User: The target is a cupin type-2 domain-containing protein from Archangiaceae.

Target sequence: MMRTSLLMAVLCVSAGCARVPTVPVRYVVSSAEAPTFRISQGQGTAILLVNEETGARAASMGVLELQGGAGVAPHIHADSVEMLYVEQGEAVMAIEGQMMPVKQGDAVYIPAGVRHSAAIPDNVPSFRAVQVYVGPGPEARFRQGEPVK

Starting minibinder sequence: SELEEEIRIHEEEIRNAEDIMRKLRKAGDKKGQKEYKEAFKILNKLFTQEIERLAELEADGESPQ

The two are predicted to dock like this:
């Protein structure tokens, strides 16, 4: 009985944090079953693994795959840090005006508000990276793409 | 303005790309030359599209989103 009262007291909308106190947290998410969308005008896909729809509030995690010749237009995430781990392939990123090659095994850290873009050279068959946002939010844009599964 | 900032950043990207290409030519790195040339072409196309969008917004008196 006393636990119900404490749960109500925890339901505060605190400063800027997304809260999902009523949504069950999924601790393990299968990539085979996760929502997947086409991105980059059909030249890639985004798998949405961990995010607010799975009960996560602090960060999101997904997987991006882009084919050669694909690119990501310049943009900023005002309120989210972005991190990438390059699982496969290579790309050239432009971050705050500097072109930087990234390859398999590299980690990328992009502070909130930092402008960035990316290009996958034509001769690279595919580029695959784990993508994390701290906090979640920017990945929701991928849901606007055509569902793959 | 946001348009001026985008142009300033892209001018820095151009200078950086020219410096990278110069170094790759000196080293005789033909694979690197091809890869960076292709990547810069993609990035420059995306920049041009973004500049056109921002210029249209400023001409219409709207704030970029």
């Amino acid at each position: 009985m006393m636990r119900t009262s404490l749960l109500m007291a925890v339901l505060c909308v605190s400063a800027g944090c997304a809260r999902v106190p009523t949504v069950p947290v999924r601790y393990v998410v299968s990539s085979a079953e996760a929502p997947t969308f086409r991105i980059s005008q059909g030249q890639g896909t985004a798998i949405l693994l961990v995010n607010e729809e799975t009960g996560a509030r602090a960060a999101s995690m997904g997987v991006l795959e882009l084919q050669g010749g694909a690119g990501v237009a310049p943009h900023i995430h005002a309120d989210s840090v972005e991190m990438l781990y390059v699982e496969q392939g290579e790309a050239v990123m432009a971050i705050e005006g500097q072109m930087m090659p990234v390859k398999q095994g590299d980690a990328v850290y992009i502070p909130a508000g930092v402008r960035h873009s990316a290009a996958i050279p034509d001769n690279v068959p595919s580029f695959r990276a784990v993508q994390v946002y701290v906090g979640p939010g920017p990945e929701a844009r991928f849901r606007q793409g055509e569902p793959v599964k | 303005s946001e348009l001026e900032e985008e142009i300033r950043i892209h001018e820095e990207e151009i200078r950086n790309a020219e410096d990278i290409m110069r170094k790759l030519r000196k080293a005789g790195d033909k694979k690197g030359q091809k890869e960076y040339k292709e990547a810069f072409k993609i990035l420059n196309k995306l920049f041009t599209q973004e500049i056109e969008r921002l210029a249209e917004l400023e001409a219409d008196g709207e704030s970029p989103q």

Advisor: All structures and binding outcomes here are computed predictions, not measurements.

User: What does mutating the binder's Glu13 to Leu do?

Advisor: Predicted binding is far stronger. Glu13, on helix 1, lies against the target's Gly97 and forms a salt bridge with its Arg115. Leucine gives up the bridge but reaches target Met99 as well as Gly97, suggesting that nonpolar packing is worth more here than the charge pair. Binder Asn16 also gains a hydrogen bond to target Gln98. This mutant becomes the running best.

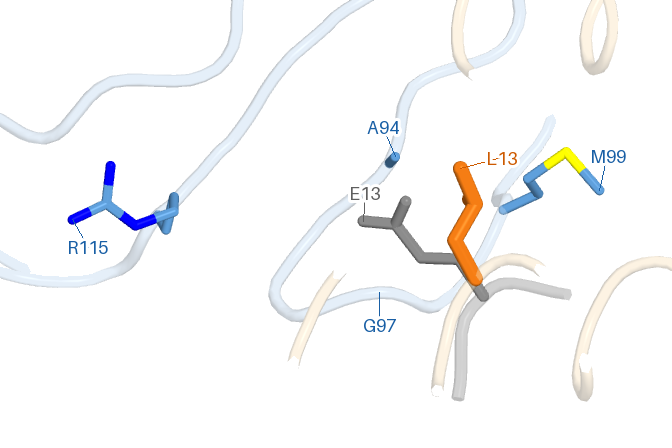
Glu13 to Leu, with the old side chain gray, the new one orange, and target residues including Gly97, Met99 and Arg115 blue. The close-ups each come from a single predicted structure, whose polar contacts are dashed; the description keeps to bonds found in a majority of the models.

User: On that background, what about Glu12 to Thr, Tyr36 to Phe and Leu43 to Val?

Advisor: The mutant ranks far worse. On helix 2, Val43 loses leucine's contacts with target Ala94, Ser117 and Ala118, and Phe36 loses target Pro101, while Thr12 on helix 1 settles against target Gly97. Thinner packing may be responsible, but no single mutation can be blamed.

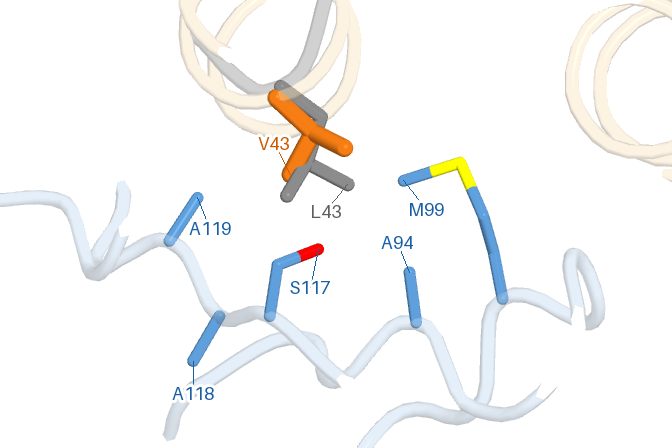
Leu43 to Val, with target Ala94, Met99 and Ser117 through Ala119.

User: And Glu2 to Asp, Leu13 to Ser and Phe40 to Met?

Advisor: This scores far below the running best. Beforehand, Leu13 and Phe40 both touch target Met99, and Glu2 grazes target Arg115. The mutant cannot be placed reliably on the target, so there are no new contacts to interpret.

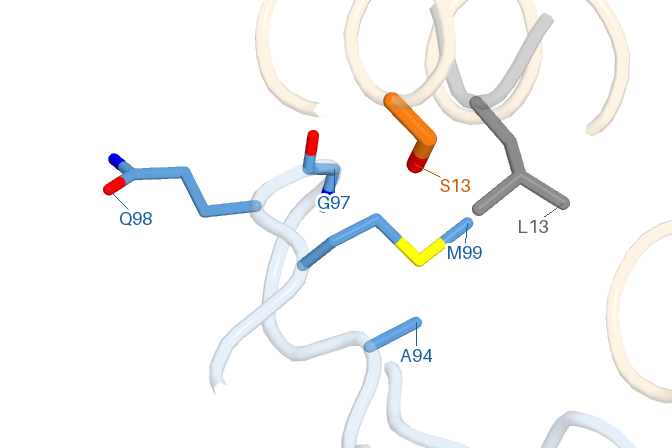
Leu13 to Ser, with target Ala94, Gly97, Gln98 and Met99.

User: How does Glu35 to Tyr fare?

Advisor: It is predicted to improve binding and joins Leu13 in the running best. Glu35, on helix 2, holds a negative charge near target Glu90. Tyrosine hydrogen-bonds to that glutamate and lays its ring against the target's Glu90, Val92 and Pro121, plausibly replacing repulsion with useful packing.

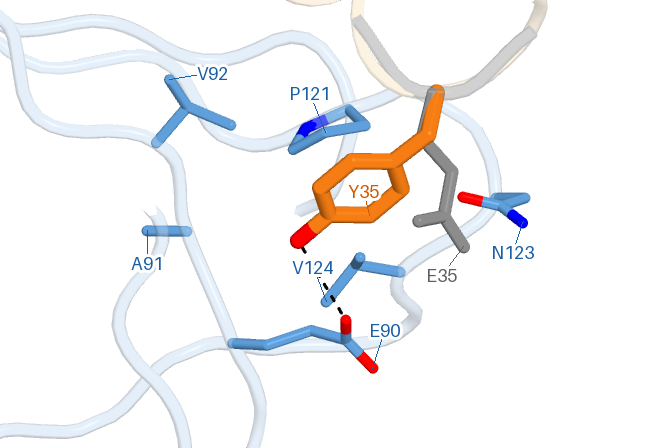
Glu35 to Tyr beside target Glu90, Val92 and Pro121.

User: What happens with Tyr35 to Phe?

Advisor: It ranks about the same, so tyrosine stays. Phenylalanine cannot hydrogen-bond to target Glu90 but covers the same residues. The earlier gain therefore seems to come from the ring, the removal of charge, or both, with little owed to the hydroxyl.

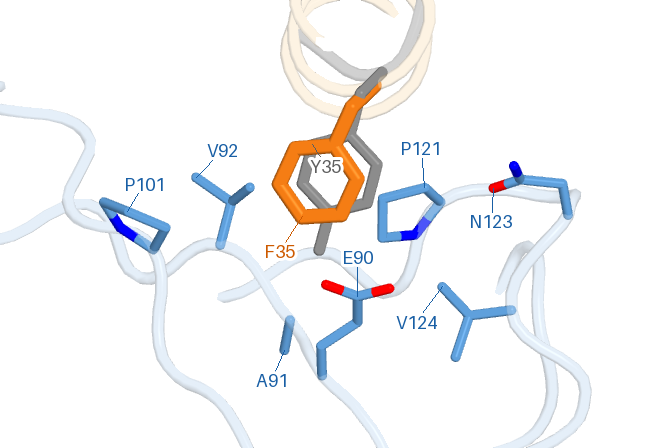
Tyr35 to Phe beside target Glu90, Val92 and Pro121.

User: What about Asn16 to Glu?

Advisor: The predicted effect is negative. From helix 1, Asn16 hydrogen-bonds to target Gln98 and the backbone of target Met99. Glutamate touches both residues but makes neither bond. Unlike an amide, its carboxylate cannot donate a hydrogen bond, which may explain the loss.

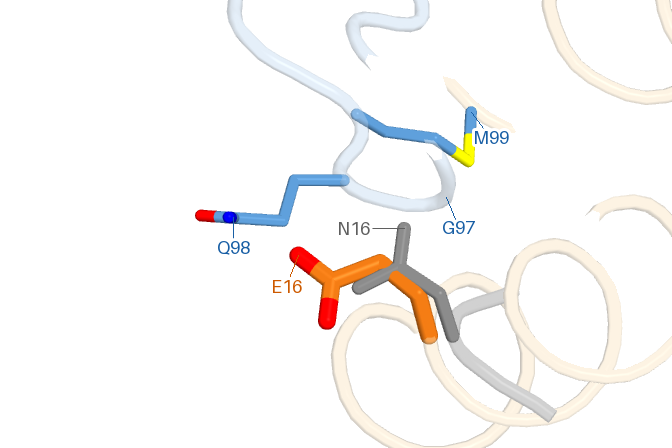
Asn16 to Glu, with target Gly97, Gln98 and Met99.

User: And Gln49 to Ser?

Advisor: Predicted binding is essentially unchanged. Neither side chain makes a lasting contact with the target from this helix 2 position.

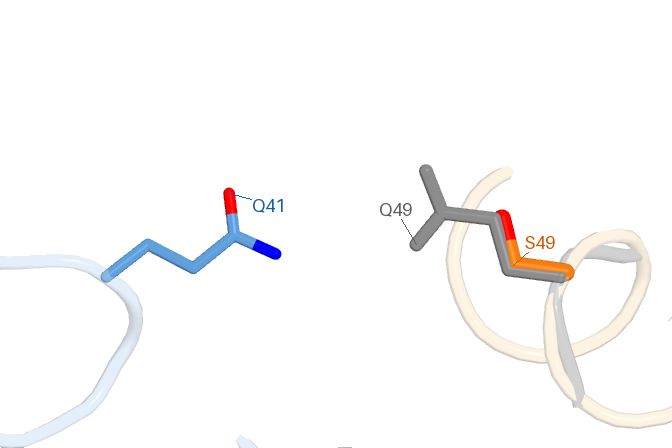
Gln49 to Ser, shown with target Gln41.

User: What if Ile42 to Gln, Phe47 to Ala and Gln49 to Leu come together?

Advisor: The mutant scores about level with the running best. Ile42, on helix 2, rests on target Gly69 and Ala119. Glutamine keeps the latter contact and hydrogen-bonds to the backbone of target Ile120. Ala47 only brushes target Pro74, which the phenylalanine lies against, and Leu49 stays out of the interface. The new bond may offset the lost packing.

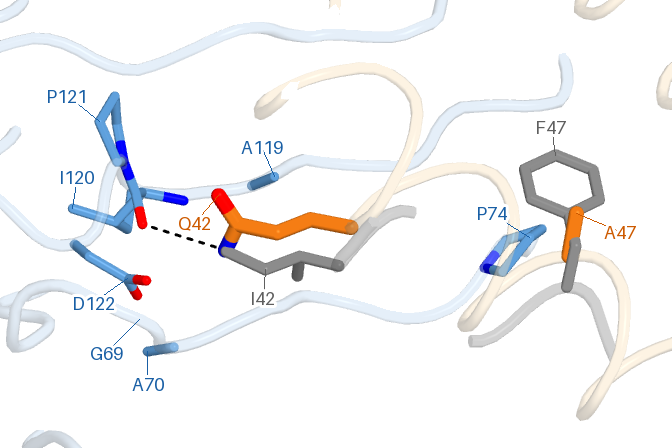
Ile42 to Gln and Phe47 to Ala, with target Gly69, Pro74, Ala119 and Ile120.

User: What does Leu13 to Ser do alone?

Advisor: It is predicted to impair binding. Serine still meets target Gly97 but falls short of target Met99, and binder Tyr36 loses that methionine too. This supports a need for nonpolar reach at position 13. The drop is smaller than in the earlier triple mutant, although the background now differs as well.

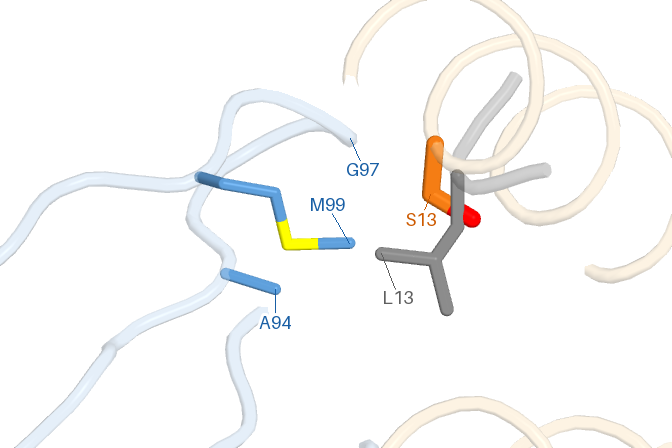
Leu13 to Ser near target Ala94, Gly97 and Met99.

User: How about Ile9 to Tyr?

Advisor: The predicted effect is neutral. Ile9, on helix 1, touches target Glu96 and Arg115. Tyrosine spreads much further, hydrogen-bonding to target Ser117 and the backbone of target Ala94. However, binder Leu43 loses target Ala94, and binder Phe47 and Glu50 lose target Pro74. The ring may simply take over surface that helix 2 already covers.

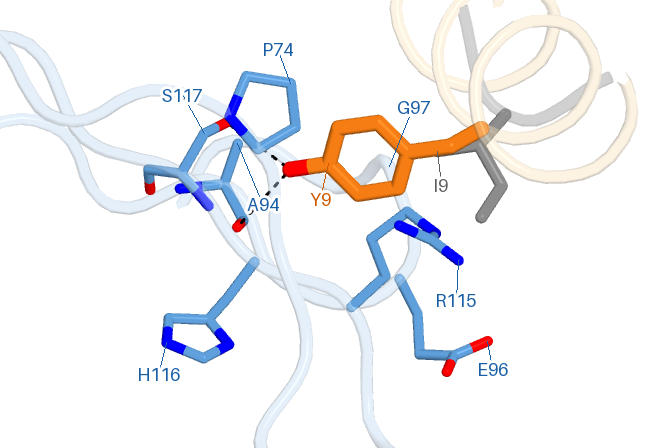
Ile9 to Tyr among target Pro74, Ala94, Glu96, Arg115 and Ser117.

User: And Glu12 to Asp, Ile42 to Met and Phe47 to Ile?

Advisor: This mutant ranks worse. Asp12 remains marginal, Met42 adds target Ile120 to isoleucine's contacts, and Ile47 still meets target Pro74. Binder Leu46 loses target Val72, but that also happens in the neutral mutant carrying Gln42, so the contacts do not explain the drop.

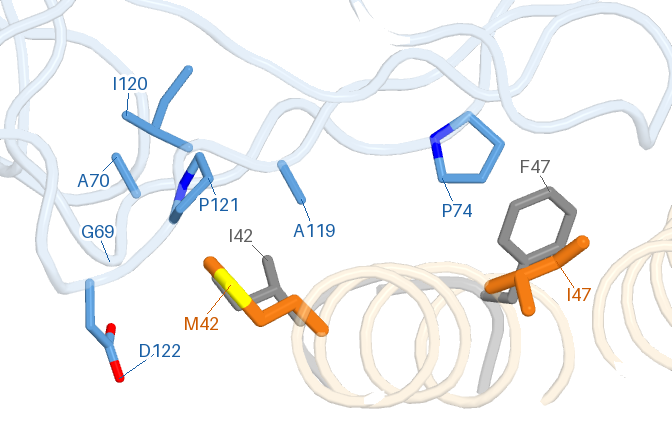
Ile42 to Met and Phe47 to Ile, with target Gly69, Pro74, Ala119 and Ile120.

User: What is the effect of Glu50 to Asn?

Advisor: The ranking hardly moves. Glu50, on helix 2, leans on target Pro74, while the shorter asparagine only skims it. That contact appears to contribute little.

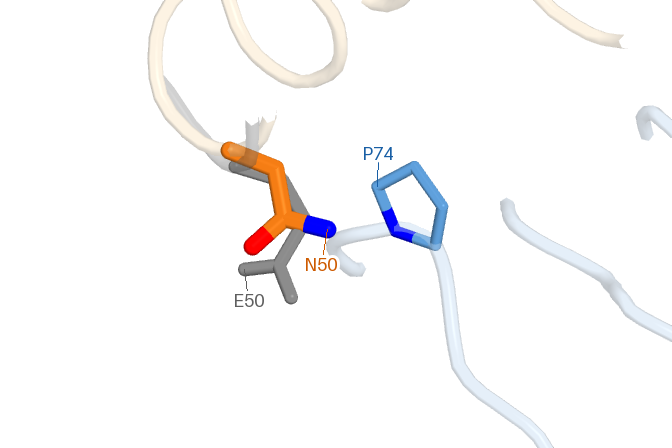
Glu50 to Asn beside target Pro74.

User: What about Leu13 to Ala, Ala17 to Leu and Glu50 to Val?

Advisor: Predicted binding is weaker. Ala13 stays against target Gly97, with a hydrogen bond between their backbones, but loses target Met99. Leu17, a helical turn along, now reaches that methionine, and Val50 keeps target Pro74. Covering the methionine from position 17 may not substitute for Leu13, though these mutations are not separated.

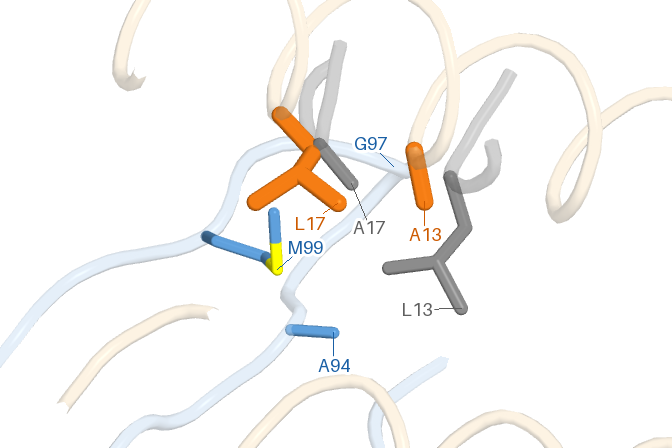
Leu13 to Ala and Ala17 to Leu, with target Ala94, Gly97 and Met99.

User: How do Glu6 to Val, Leu43 to Val and Phe47 to Met fare?

Advisor: They score about even with the running best. Val6, on helix 1, loses the salt bridge to target Arg115, but binder Glu5 forms one instead. Val43 retains target Ala94 and Ala119 while losing the target's Met99, Ser117 and Ala118, and Met47 stays on target Pro74. Valine is thus tolerated at 43 in this setting, so its earlier poor showing may depend on the accompanying mutations or the background.

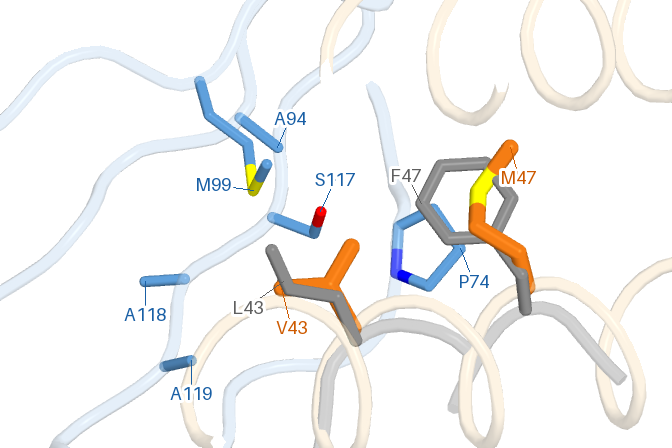
Leu43 to Val and Phe47 to Met, with target Pro74, Ala94, Met99 and Ala119.

User: And Phe40 to Tyr, Leu43 to Met and Phe47 to Ser?

Advisor: Predicted binding stays much the same. Either ring at 40 only grazes target Met99. Flexible, nonpolar Met43 covers most of leucine's patch, trading target Ser117 for target Val92 and Met93. Ser47 largely lets go of target Pro74, again suggesting that the ring at 47 is dispensable.

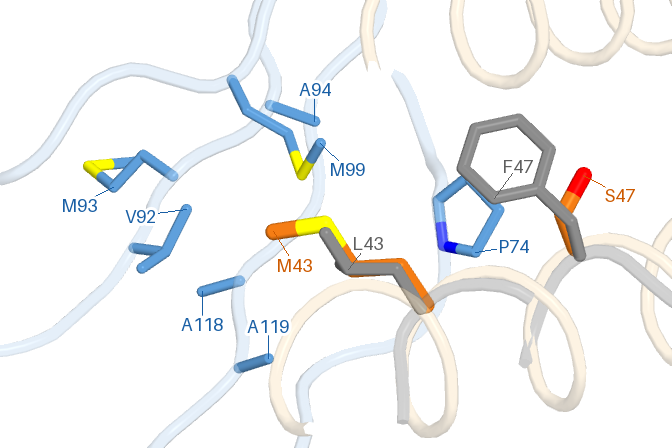
Leu43 to Met and Phe47 to Ser, with target Pro74, Val92, Ala94 and Met99.

User: What does Leu43 to Trp do?

Advisor: It ranks far worse. Tryptophan keeps leucine's partners, adds target Val92 and hydrogen-bonds to the backbone of target Ala118. Yet helix 1 makes different contacts: binder Glu2 loses its salt bridge to target Arg115, and binder Glu6 no longer lies against target Pro74 or Arg115. The bulky ring may not fit against these strands without shifting the binder.

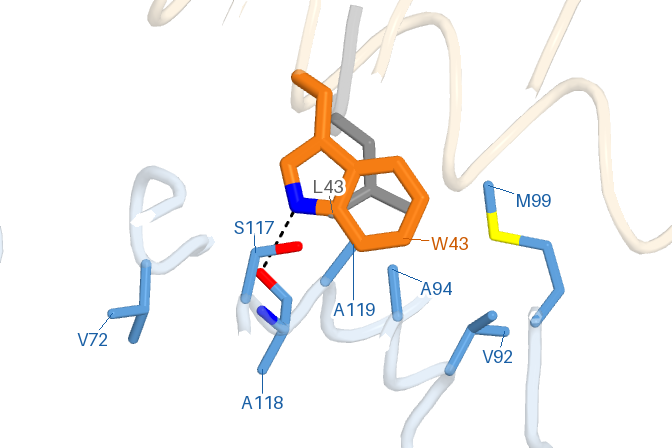
Leu43 to Trp among target Val92, Ala94, Met99 and Ser117 through Ala119.

User: What about Glu6 to Val, Tyr35 to Phe and Glu38 to Ser?

Advisor: The predicted effect is positive, and all three enter the running best. Glu38, on helix 2, bonds to the backbone of target Asp122 but brings like charges together. Serine keeps that bond, removes the charge and adds a hydrogen bond to the aspartate side chain. Phe35 preserves the ring packing, and Val6 touches target Arg115 without a salt bridge. Since Phe35 is neutral alone and Val6 appears in a neutral mutant, Ser38 is a plausible contributor, but no mutant isolates it.

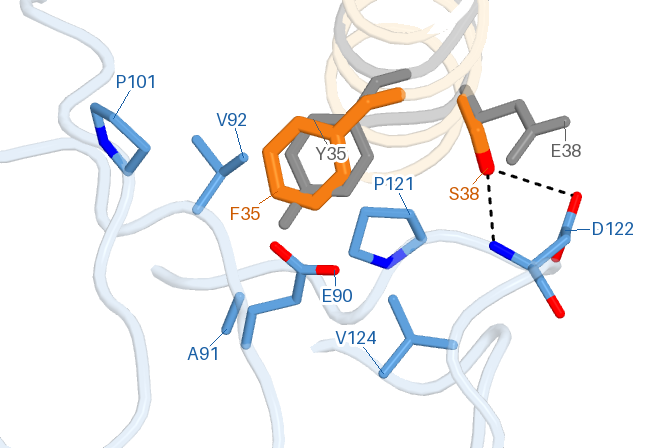
Tyr35 to Phe and Glu38 to Ser, with target Glu90, Val92, Pro121 and Asp122.

User: And Leu13 to Val, Ile20 to Val and Ala39 to Gly?

Advisor: This scores below the running best. Val13 keeps target Gly97 and Met99, but Val20, on helix 1, no longer reaches the methionine. Gly39, on helix 2, lacks the methyl group that rests on target Val92, and binder Asn16 loses its hydrogen bond to target Gln98. Reduced packing and glycine's tendency to loosen helices could both contribute.

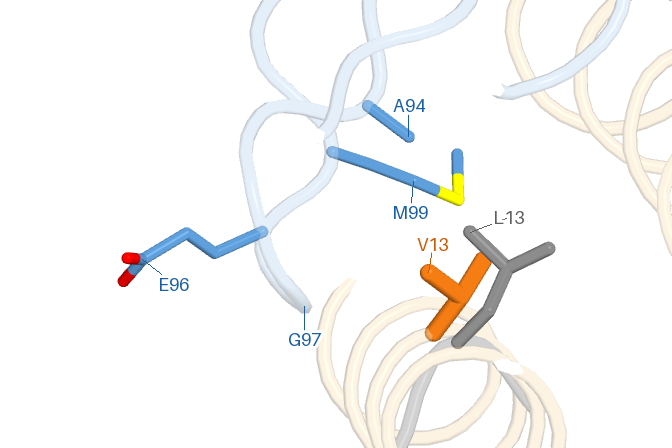
Leu13 to Val near target Ala94, Glu96, Gly97 and Met99.

User: Which design ranks best overall, and what does this target want?

Advisor: The best carries Glu6 to Val, Glu13 to Leu, Glu35 to Phe and Glu38 to Ser, and it ranks far better than the start.

Its sequence is: SELEEVIRIHEELIRNAEDIMRKLRKAGDKKGQKFYKSAFKILNKLFTQEIERLAELEADGESPQ

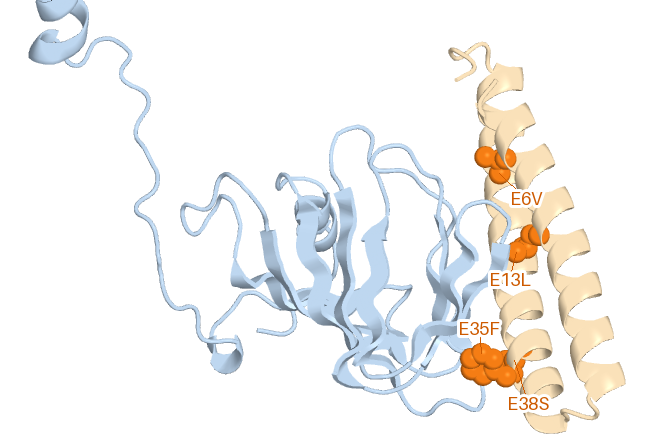
The final complex, with the target pale blue, the binder pale orange and side chains that differ from the start as orange spheres.

The predictions favor two helices laying nonpolar side chains over the target's strands, around its Met99, Val92 and Ala119. On helix 1, they favor leucine at 13 to reach the methionine and asparagine at 16 to hydrogen-bond alongside it. On helix 2, they favor an aromatic ring at 35 and a moderately sized nonpolar residue at 43. A small, neutral hydrogen-bond donor at 38 appears to suit target Asp122, though that evidence comes from a combined mutant. Binder Ile9, Ile20, Tyr36, Ala39, Ile42 and Leu46 fill out the packing, while positions 47, 49 and 50 look permissive.

The predictions argue against glutamate at binder positions 13, 16 and 35, serine at 13, tryptophan at 43, and shrinking 13, 20 and 39 together. They favor side chains that fit without displacing their neighbors over those that merely touch more of the target.